The target is a pilus formation protein N-terminal domain-containing protein from Pseudomonadota.

Target sequence (residues cited without a prefix): MLLPAAAQAQGTPRNFPESALRGKLVVTLPPHVTLNGKPDRLSPGARIHDTANLLVLSGGLVNQELVVNYVRDGHGLIHEVWILTPQEAALKRPVKPT

Starting antibody Fv (H: for heavy, L: for light, each numbered sequentially): VH: QVQLVESGPALVKPTQTLTLTCSFSGFSLTNSLDAVSWIRQPPGKALEWLALIYYTDEKYYSSSLKTRLTISKDTSKSQVVLTMTNMDPVDTATYYCARLSLMPSGKHFAFDLWGRGTLVTVSS VL: QPVLTQPPSASGTPGQRVTISCSGSSSNIGYSYLSWYQQVPGTAPKLLIYGNNNRPSGVPDRFSGSKSATSASLAISGLQSEDEADYYCAAEGAGRGFSWVFGGGTKLTVL

Co-folded model of the target and the binder:
Amino acid sequence: MLLPAAAQAQGTPRNFPESALRGKLVVTLPPHVTLNGKPDRLSPGARIHDTANLLVLSGGLVNQELVVNYVRDGHGLIHEVWILTPQEAALKRPVKPT
Amino acid sequence: QVQLVESGPALVKPTQTLTLTCSFSGFSLTNSLDAVSWIRQPPGKALEWLALIYYTDEKYYSSSLKTRLTISKDTSKSQVVLTMTNMDPVDTATYYCARLSLMPSGKHFAFDLWGRGTLVTVSS
Amino acid sequence: QPVLTQPPSASGTPGQRVTISCSGSSSNIGYSYLSWYQQVPGTAPKLLIYGNNNRPSGVPDRFSGSKSATSASLAISGLQSEDEADYYCAAEGAGRGFSWVFGGGTKLTVL
């Protein structure tokens, strides 16, 4: 039985939105974070996906340096985050739009 | 012109369920970052945050009271409703609804608008 | 167990400067943005300071805020009789996740 087209098998790189950017994320005190060393914030209902694409709580990630792809919402808050596998991190992606 | 108004006041017996309605005007929970929150204050005591609901329908509750609280919204009526089960005399307080807004910096929220509050008395 | 601790009372005479503290841990206050609320007796709270040190429109510039890694402060310069009120600090995340915590409040008396 095959998963939906966007779903990932173990070890297979996920499909990320074209608009997603690469960054280093540290959860400091949820919902507060740093992104590339600068203060930032998670949106209400922000989703963080682990390397198996399962949702994880930000409170379990405190003080871990994470290589991620991320998308902001329409208000500029971090809304969707994917913690990358080494294979995914090796792929090129923009770090910041400006 | 922007305001929030709590229903009540209310007299509730121990073990009963409290239902409070916050009616607001001058802003909308359909497409803004605003949220509506409930905060209570026992007579002569400190403010205590209870719950909030964002326009996205994301809900958050005080961890100590989570099992007793339910928050919901009706965006067509510009209302937010709090339900609190198993009321006890220690829950006697003024209950406020307040708007939680993303501040102009774009990095943090604050309670920038408060209702006048409604007294809830729990006694046998 | 996150707590924002305020002194229960403070006092001053008209014209003086008064400081009200809000204490926590470095893991709580250091990463949060603090807001302050004024509650005149018999009235609802109102926003006084947001984002550690910003005043909303209509708040006099004699009110100021500051923050360090373990504490925040509200300062009131040129104290006036109408400043007699209860003052609360608040922070997002200090209680866990997207929750909010208020300090215990400080009753300011103008002598």

Every structure and change in binding described here is a prediction, not a measurement.

Round 1 makes two substitutions, H:G106→R in CDR-H3 and L:N28→Y in CDR-L1, where the old residues only graze L77 and L29, respectively. By the model, the result is far more likely to bind, and it becomes the reference. H:R106 just reaches H75, while L:Y28 packs against L29. An aromatic ring covering an exposed leucine is a plausible gain, though the arginine may contribute too.

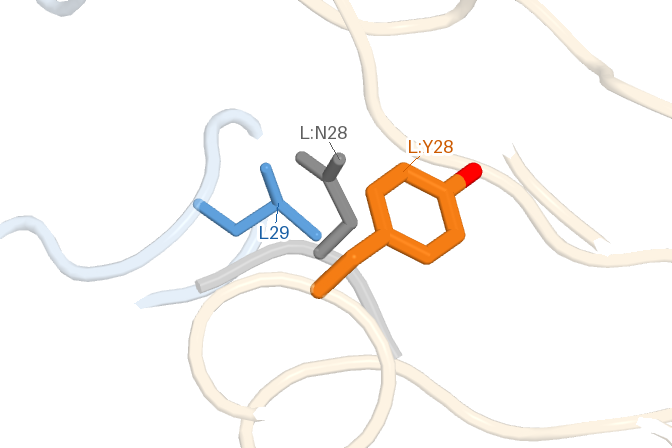
L:N28→Y beside L29, with the old side chain gray, the new one orange and the target's residues blue. Dashes in these pictures mark polar contacts in a single prediction; only those that persist from model to model count as bonds in the text.

Round 2 combines H:F109→L, L:S32→G and L:Y33→I. H:F109 rests on R41, L:Y33 rests on H32, and L:S32 brushes L29 and H32. The model finds this variant much less likely to bind, so the reference stays. It cannot be placed with confidence, perhaps because branched side chains are poor replacements for flat rings against arginine and histidine.

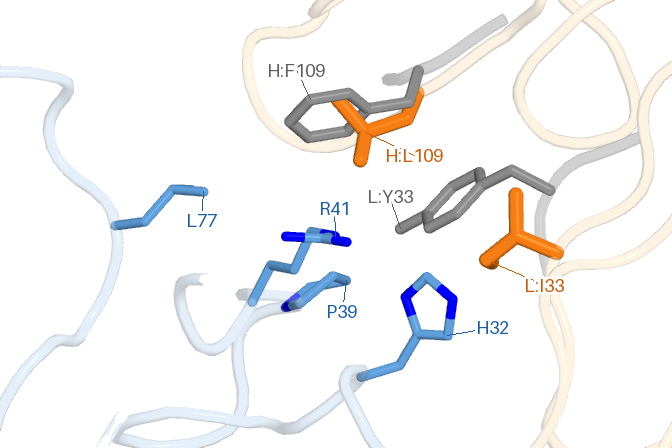
H:F109→L and L:Y33→I, with H32, P39, R41 and L77.

In round 3, H:S32→G replaces a CDR-H1 serine that hydrogen-bonds to H75, and H:E58→R replaces a CDR-H2 glutamate lying against P44 and G45. Binding becomes far less likely in the model, and both are dropped. No reliable pose emerges. Glycine has no hydroxyl for that bond, and the charge reversal may be a further cost.

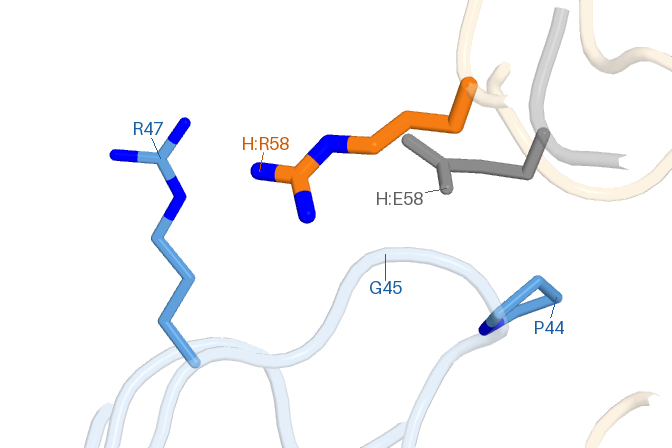
H:E58→R, with P44, G45 and R47.

Round 4 tries L:G93→N and L:G97→R in CDR-L3. Both glycines skim P30 and P31, and L:G93 also skims L29. The pair is set aside as much less likely to bind, by the model. The binding mode is uncertain, but the loop may lack room for these side chains or depend on glycine's backbone freedom.

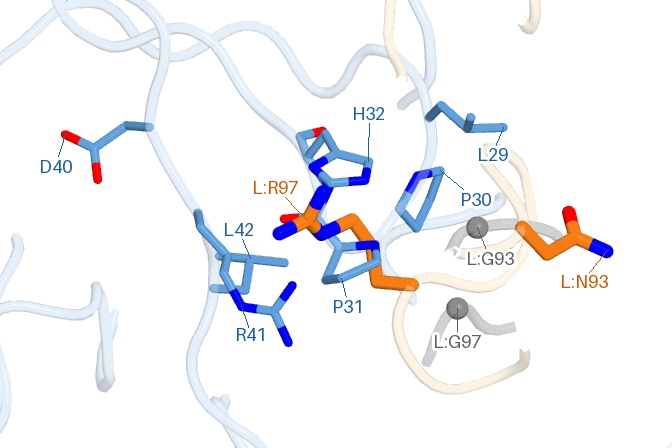
L:G97→R and L:G93→N overlaid on the reference pose, near L29, P30, P31 and H32.

Round 5 pairs H:Y54→F, at a ring packed on P44, with L:S32→D, at the serine near L29 and H32. The predicted chance of binding falls sharply, and neither is kept. There is no dependable pose to inspect. The tyrosine hydroxyl may matter, or a carboxylate may be unwelcome beside L29.

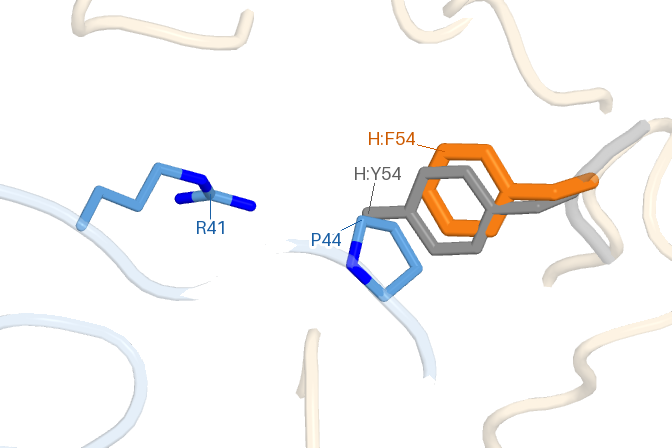
H:Y54→F overlaid on the reference pose, with R41 and P44.

Round 6 brings H:L33→S and L:R96→G. The leucine contacts H75 and L77, while the arginine hardly touches P30. The model rates the variant about as likely to bind as the reference, which stays. H:S33 keeps only H75, but H:L102 picks up L77, and H:Y55 and H:R106 pack on H75. L:G96 still grazes P30, and L:E92 loses its backbone hydrogen bond to H32. Neighbors seem able to cover for the leucine.

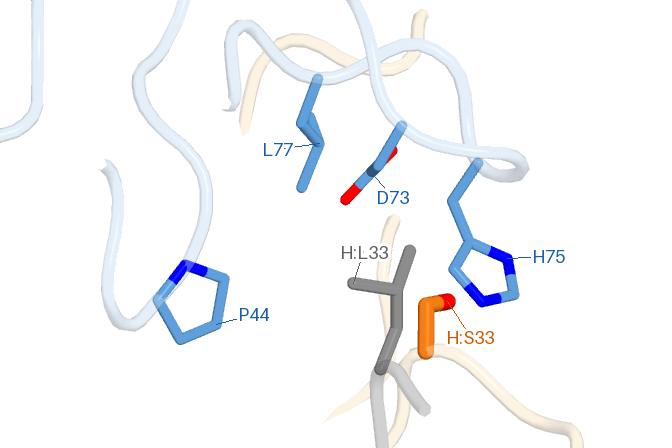
H:L33→S, with P44, D73, H75 and L77.

Round 7 joins H:S32→G, at the hydrogen bond to H75, with L:G93→D, next to L29, P30 and P31. This combination is far less likely to bind, by the model, and is discarded. H:G32 has no lasting contact, and L:D93 only brushes P30. H:Y55 gains P44, H75 and a hydrogen bond to D73, but H:L33 leaves L77, and the hydrogen bonds from H:Y60 to G45 and L:E92 to H32 disappear. Either substitution could be responsible, as both positions also featured in earlier large losses.

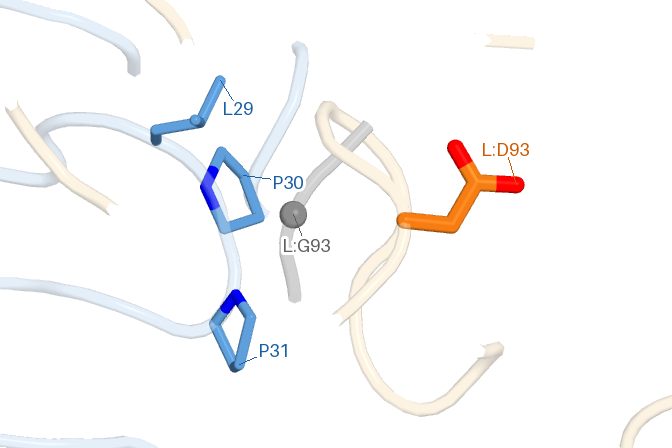
L:G93→D, with L29, P30 and P31.

Round 8 tests H:L33→A, H:K107→I and L:G97→P. The leucine lies on H75 and L77, the lysine has no steady partner, and the glycine skims P30 and P31. The model judges this design more likely to bind, making it the new reference. H:I107 packs on P39 and D40, L:P97 packs on P30, and H:A33 retains H75. H:Y55 settles against H75 and hydrogen-bonds to D73, and H:L102 covers L77, although the H:Y60 bond to G45 and the L:E92 bond to H32 are lost. The added nonpolar packing probably helps, and proline may steady its loop, but the contributions cannot be separated.

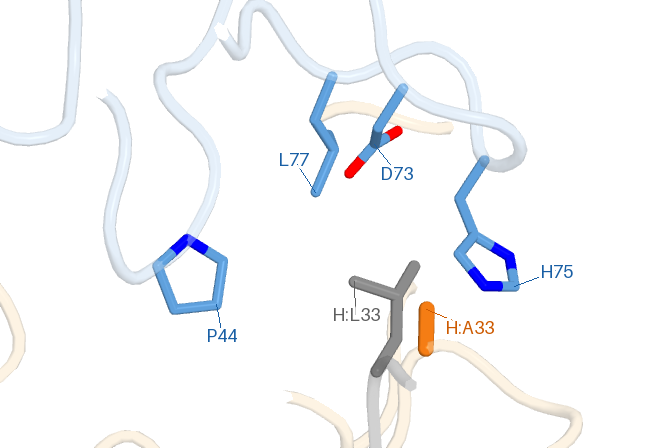
H:L33→A, with P44, D73, H75 and L77.

In round 9, the substitutions are L:Y33→W, at the ring on H32, and L:F98→L, at a ring spanning P31, S43 and P44. Modelled binding becomes less likely, so the reference holds. L:W33 keeps H32 and adds P39, but L:L98 reaches only P31, and L:P97 comes off P30. Leucine seems too small to bridge the two target loops.

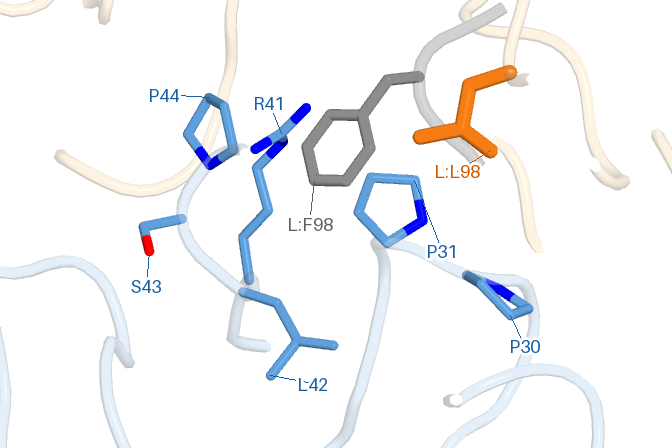
L:F98→L, with P30, P31, R41, L42, S43 and P44.

Round 10 applies H:Y54→E and L:S32→N, where the tyrosine packs on P44 and the serine lightly touches L29. The model makes binding far less likely, and the pair is dropped. No pose is trustworthy. Glutamate would offer proline no flat face, but these same positions changed together in round 5, so their effects remain entangled.

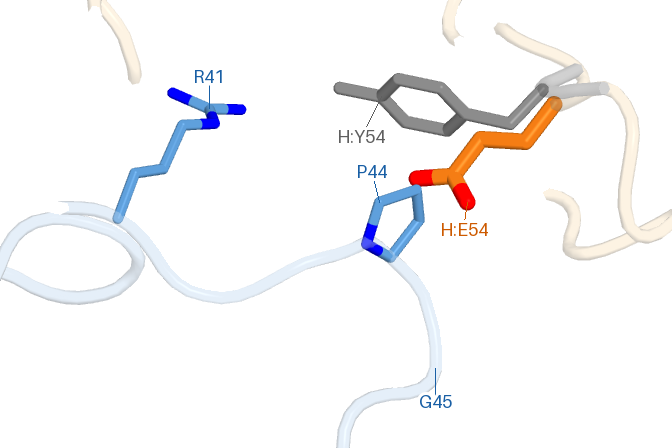
H:Y54→E overlaid on the reference pose, with R41, P44 and G45.

Round 11 changes two CDR-L1 tyrosines: L:Y31→N, against T28 and L29, and L:Y33→E, against H32. By the model, the variant is less likely to bind than the reference, which is retained. Both new residues keep those partners, while H:I107 loses D40. The contacts explain little here, though smaller polar groups presumably bury less surface.

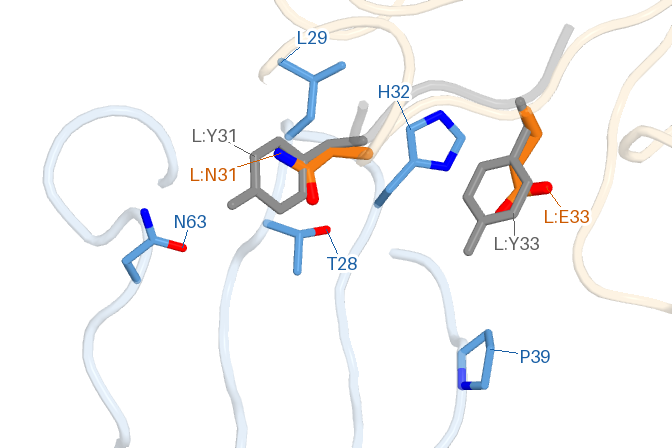
L:Y31→N and L:Y33→E, with T28, L29, H32, P39 and N63.

Round 12 takes L:Y28→T at the contact with L29 and L:F98→Q at the contact with P31, S43 and P44. The predicted likelihood of binding drops, and neither carries forward. L:T28 only grazes L29, and L:Q98 holds P31 alone, as leucine did. Both sites appear to benefit from a ring's breadth.

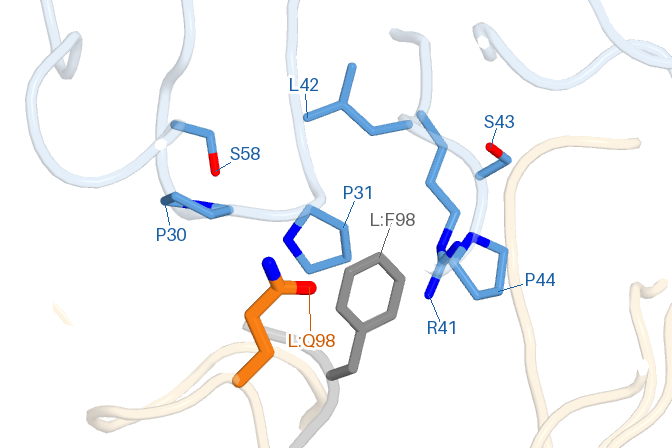
L:F98→Q, with P30, P31, R41, L42, S43, P44 and S58.

Round 13 introduces H:A33→N beside H75 and H:Y60→W at a tyrosine now barely reaching P44 and G45. The design comes out much less likely to bind in the model and is not kept. H:N33 still meets H75, H:W60 packs on P44, and L:E92 gains a hydrogen bond to H32, while L:P97 loses P30. These contacts do not account for so large a drop.

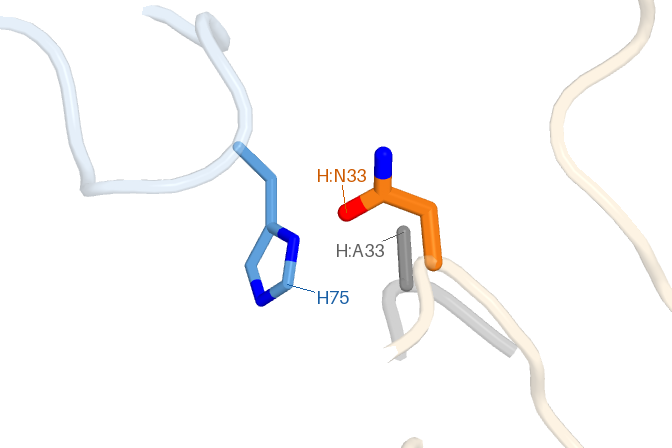
H:A33→N, with H75.

Round 14 makes H:R106→W and H:I107→L. In the reference, the arginine hydrogen-bonds to the H75 backbone, and the isoleucine sits on P39 and D40. Binding is less likely by the model, leaving the reference unchanged. H:W106 instead hydrogen-bonds to D40 and packs on L77, and H:L107 keeps both partners. H:T56 gains a bond to the P44 backbone, and L:F98 adds L42. The arginine's bond may be worth more than these gains, or isoleucine's shape may suit the loop better.

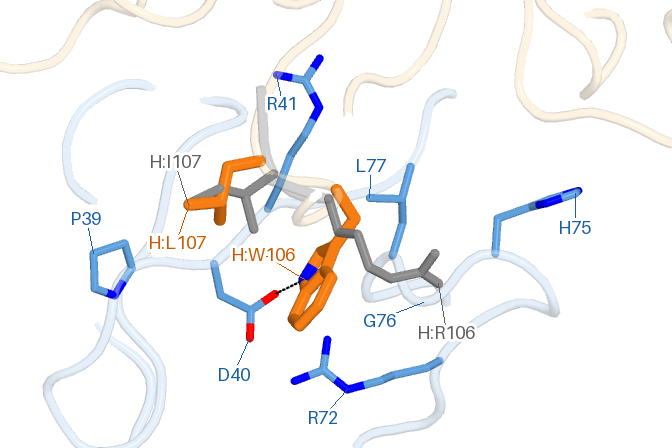
H:I107→L and H:R106→W, with P39, D40, R41, H75 and L77.

Round 15 combines H:E58→K, H:Y60→H and L:P97→G. The glutamate packs on P44 and G45, the tyrosine brushes them, and the proline rests on P30. The model rates this set less likely to bind, so it is dropped. H:K58 keeps only P44, H:H60 has no stable contact, and L:G97 merely skims P30 and P31. Thinner packing on both loops is a reasonable explanation.

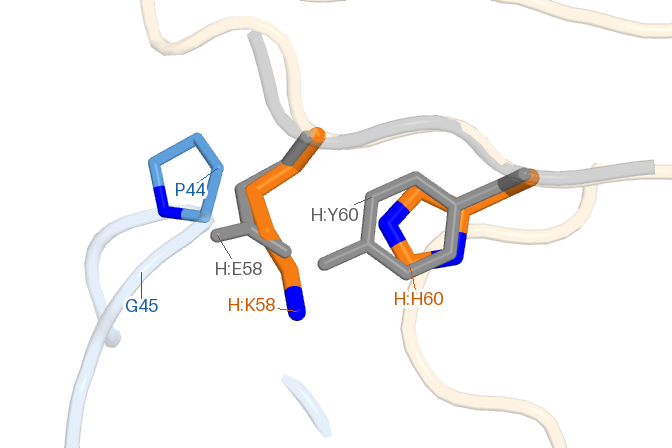
H:E58→K and H:Y60→H, with P44 and G45.

Round 16 tries H:T56→W, H:L102→Y and H:R106→K, at residues that respectively graze P44, pack on L77 and bond to the H75 backbone. The variant is far less likely to bind, according to the model, and the reference stands. Its placement is unresolved. The larger rings may crowd the interface, and lysine may not reproduce arginine's bonding geometry.

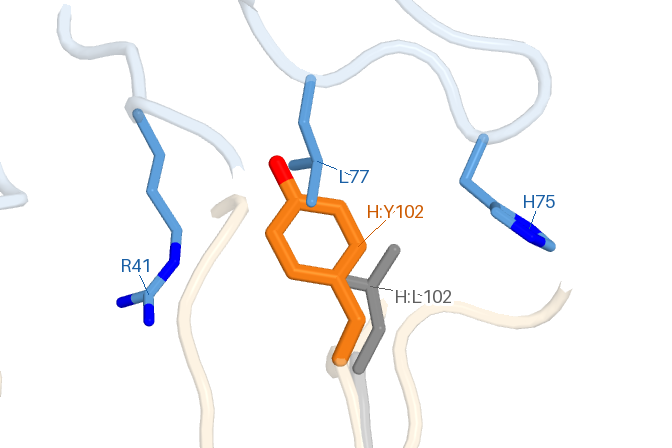
H:L102→Y overlaid on the reference pose, with R41, H75 and L77.

Round 17 groups H:Y60→F, L:Y33→R and L:G93→N. H:Y60 lightly touches P44 and G45, L:Y33 lies on H32, and L:G93 skims L29 and P30. Predicted binding becomes much less likely, and none is adopted. L:R33 packs on H32 and hydrogen-bonds to it, but H:F60 and L:N93 make no steady contact. L:P97 loses P30, and L:F98 loses S43 and P44, suggesting that a side chain at L:93 disturbs CDR-L3.

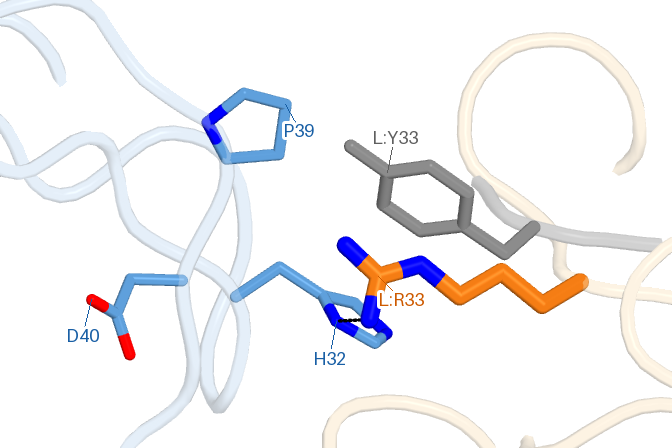
L:Y33→R, with H32, P39 and D40.

Round 18 pairs H:F109→L, at the ring on R41 and L77, with L:Y33→F, at the ring on H32. By the model, this variant is far less likely to bind, and the reference remains. The antibody docks differently, with H:L109 on L29, P30 and P31, and L:F33 on P44. H:F109 may anchor the reference orientation, although L:Y33 changed alongside it both here and in round 2.

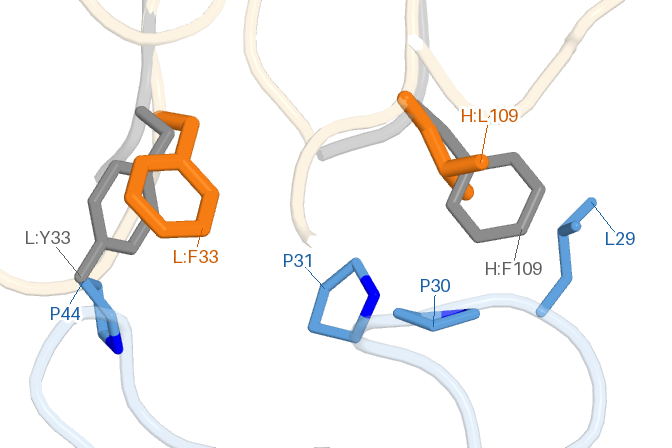
H:F109→L and L:Y33→F with the reference binder laid onto the variant's pose, near L29, P30, P31 and P44.

The best design overall comes from round 8 and carries H:L33→A, H:G106→R, H:K107→I, L:N28→Y and L:G97→P. The model places it confidently and finds it far more likely to bind than the starting antibody.

Its sequence is: VH: QVQLVESGPALVKPTQTLTLTCSFSGFSLTNSADAVSWIRQPPGKALEWLALIYYTDEKYYSSSLKTRLTISKDTSKSQVVLTMTNMDPVDTATYYCARLSLMPSRIHFAFDLWGRGTLVTVSS VL: QPVLTQPPSASGTPGQRVTISCSGSSSYIGYSYLSWYQQVPGTAPKLLIYGNNNRPSGVPDRFSGSKSATSASLAISGLQSEDEADYYCAAEGAGRPFSWVFGGGTKLTVL

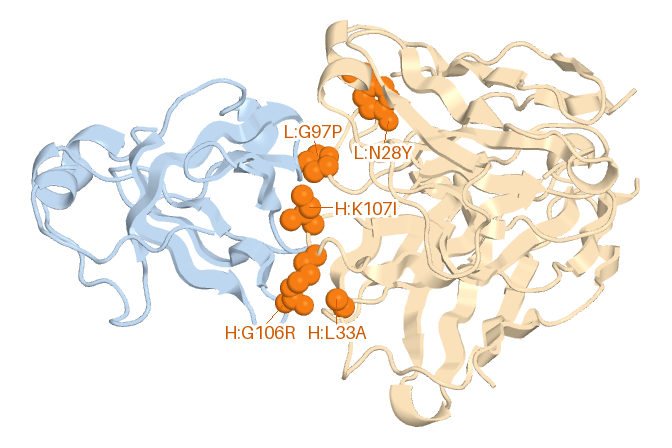
The whole final complex, with the target pale blue, the binder pale orange and side chains that differ from the start as orange spheres.

The predictions favor broad rings over the target's leucine- and proline-bearing surface: L:Y28 and L:Y31 on L29, L:Y33 on H32, L:F98 across P31, S43 and P44, and H:Y54 on P44. H:F109 covers R41 and L77, with compact nonpolar support from H:L102 on L77, H:I107 on P39 and D40, and L:P97 on P30. In the favored design, a small residue at H:33 sits beside H75, H:Y55 bonds to D73, H:R106 bonds to the H75 backbone, and L:E92 forms a salt bridge with R41.

Because substitutions always came in groups, the cautions are inferences. The predictions favor keeping glycine at L:93, serine at both H:32 and L:32, and tyrosine at H:60. They disfavor positive charge at H:58, extra bulk at H:56 and H:102, and trading the contacting aromatics for smaller or charged side chains.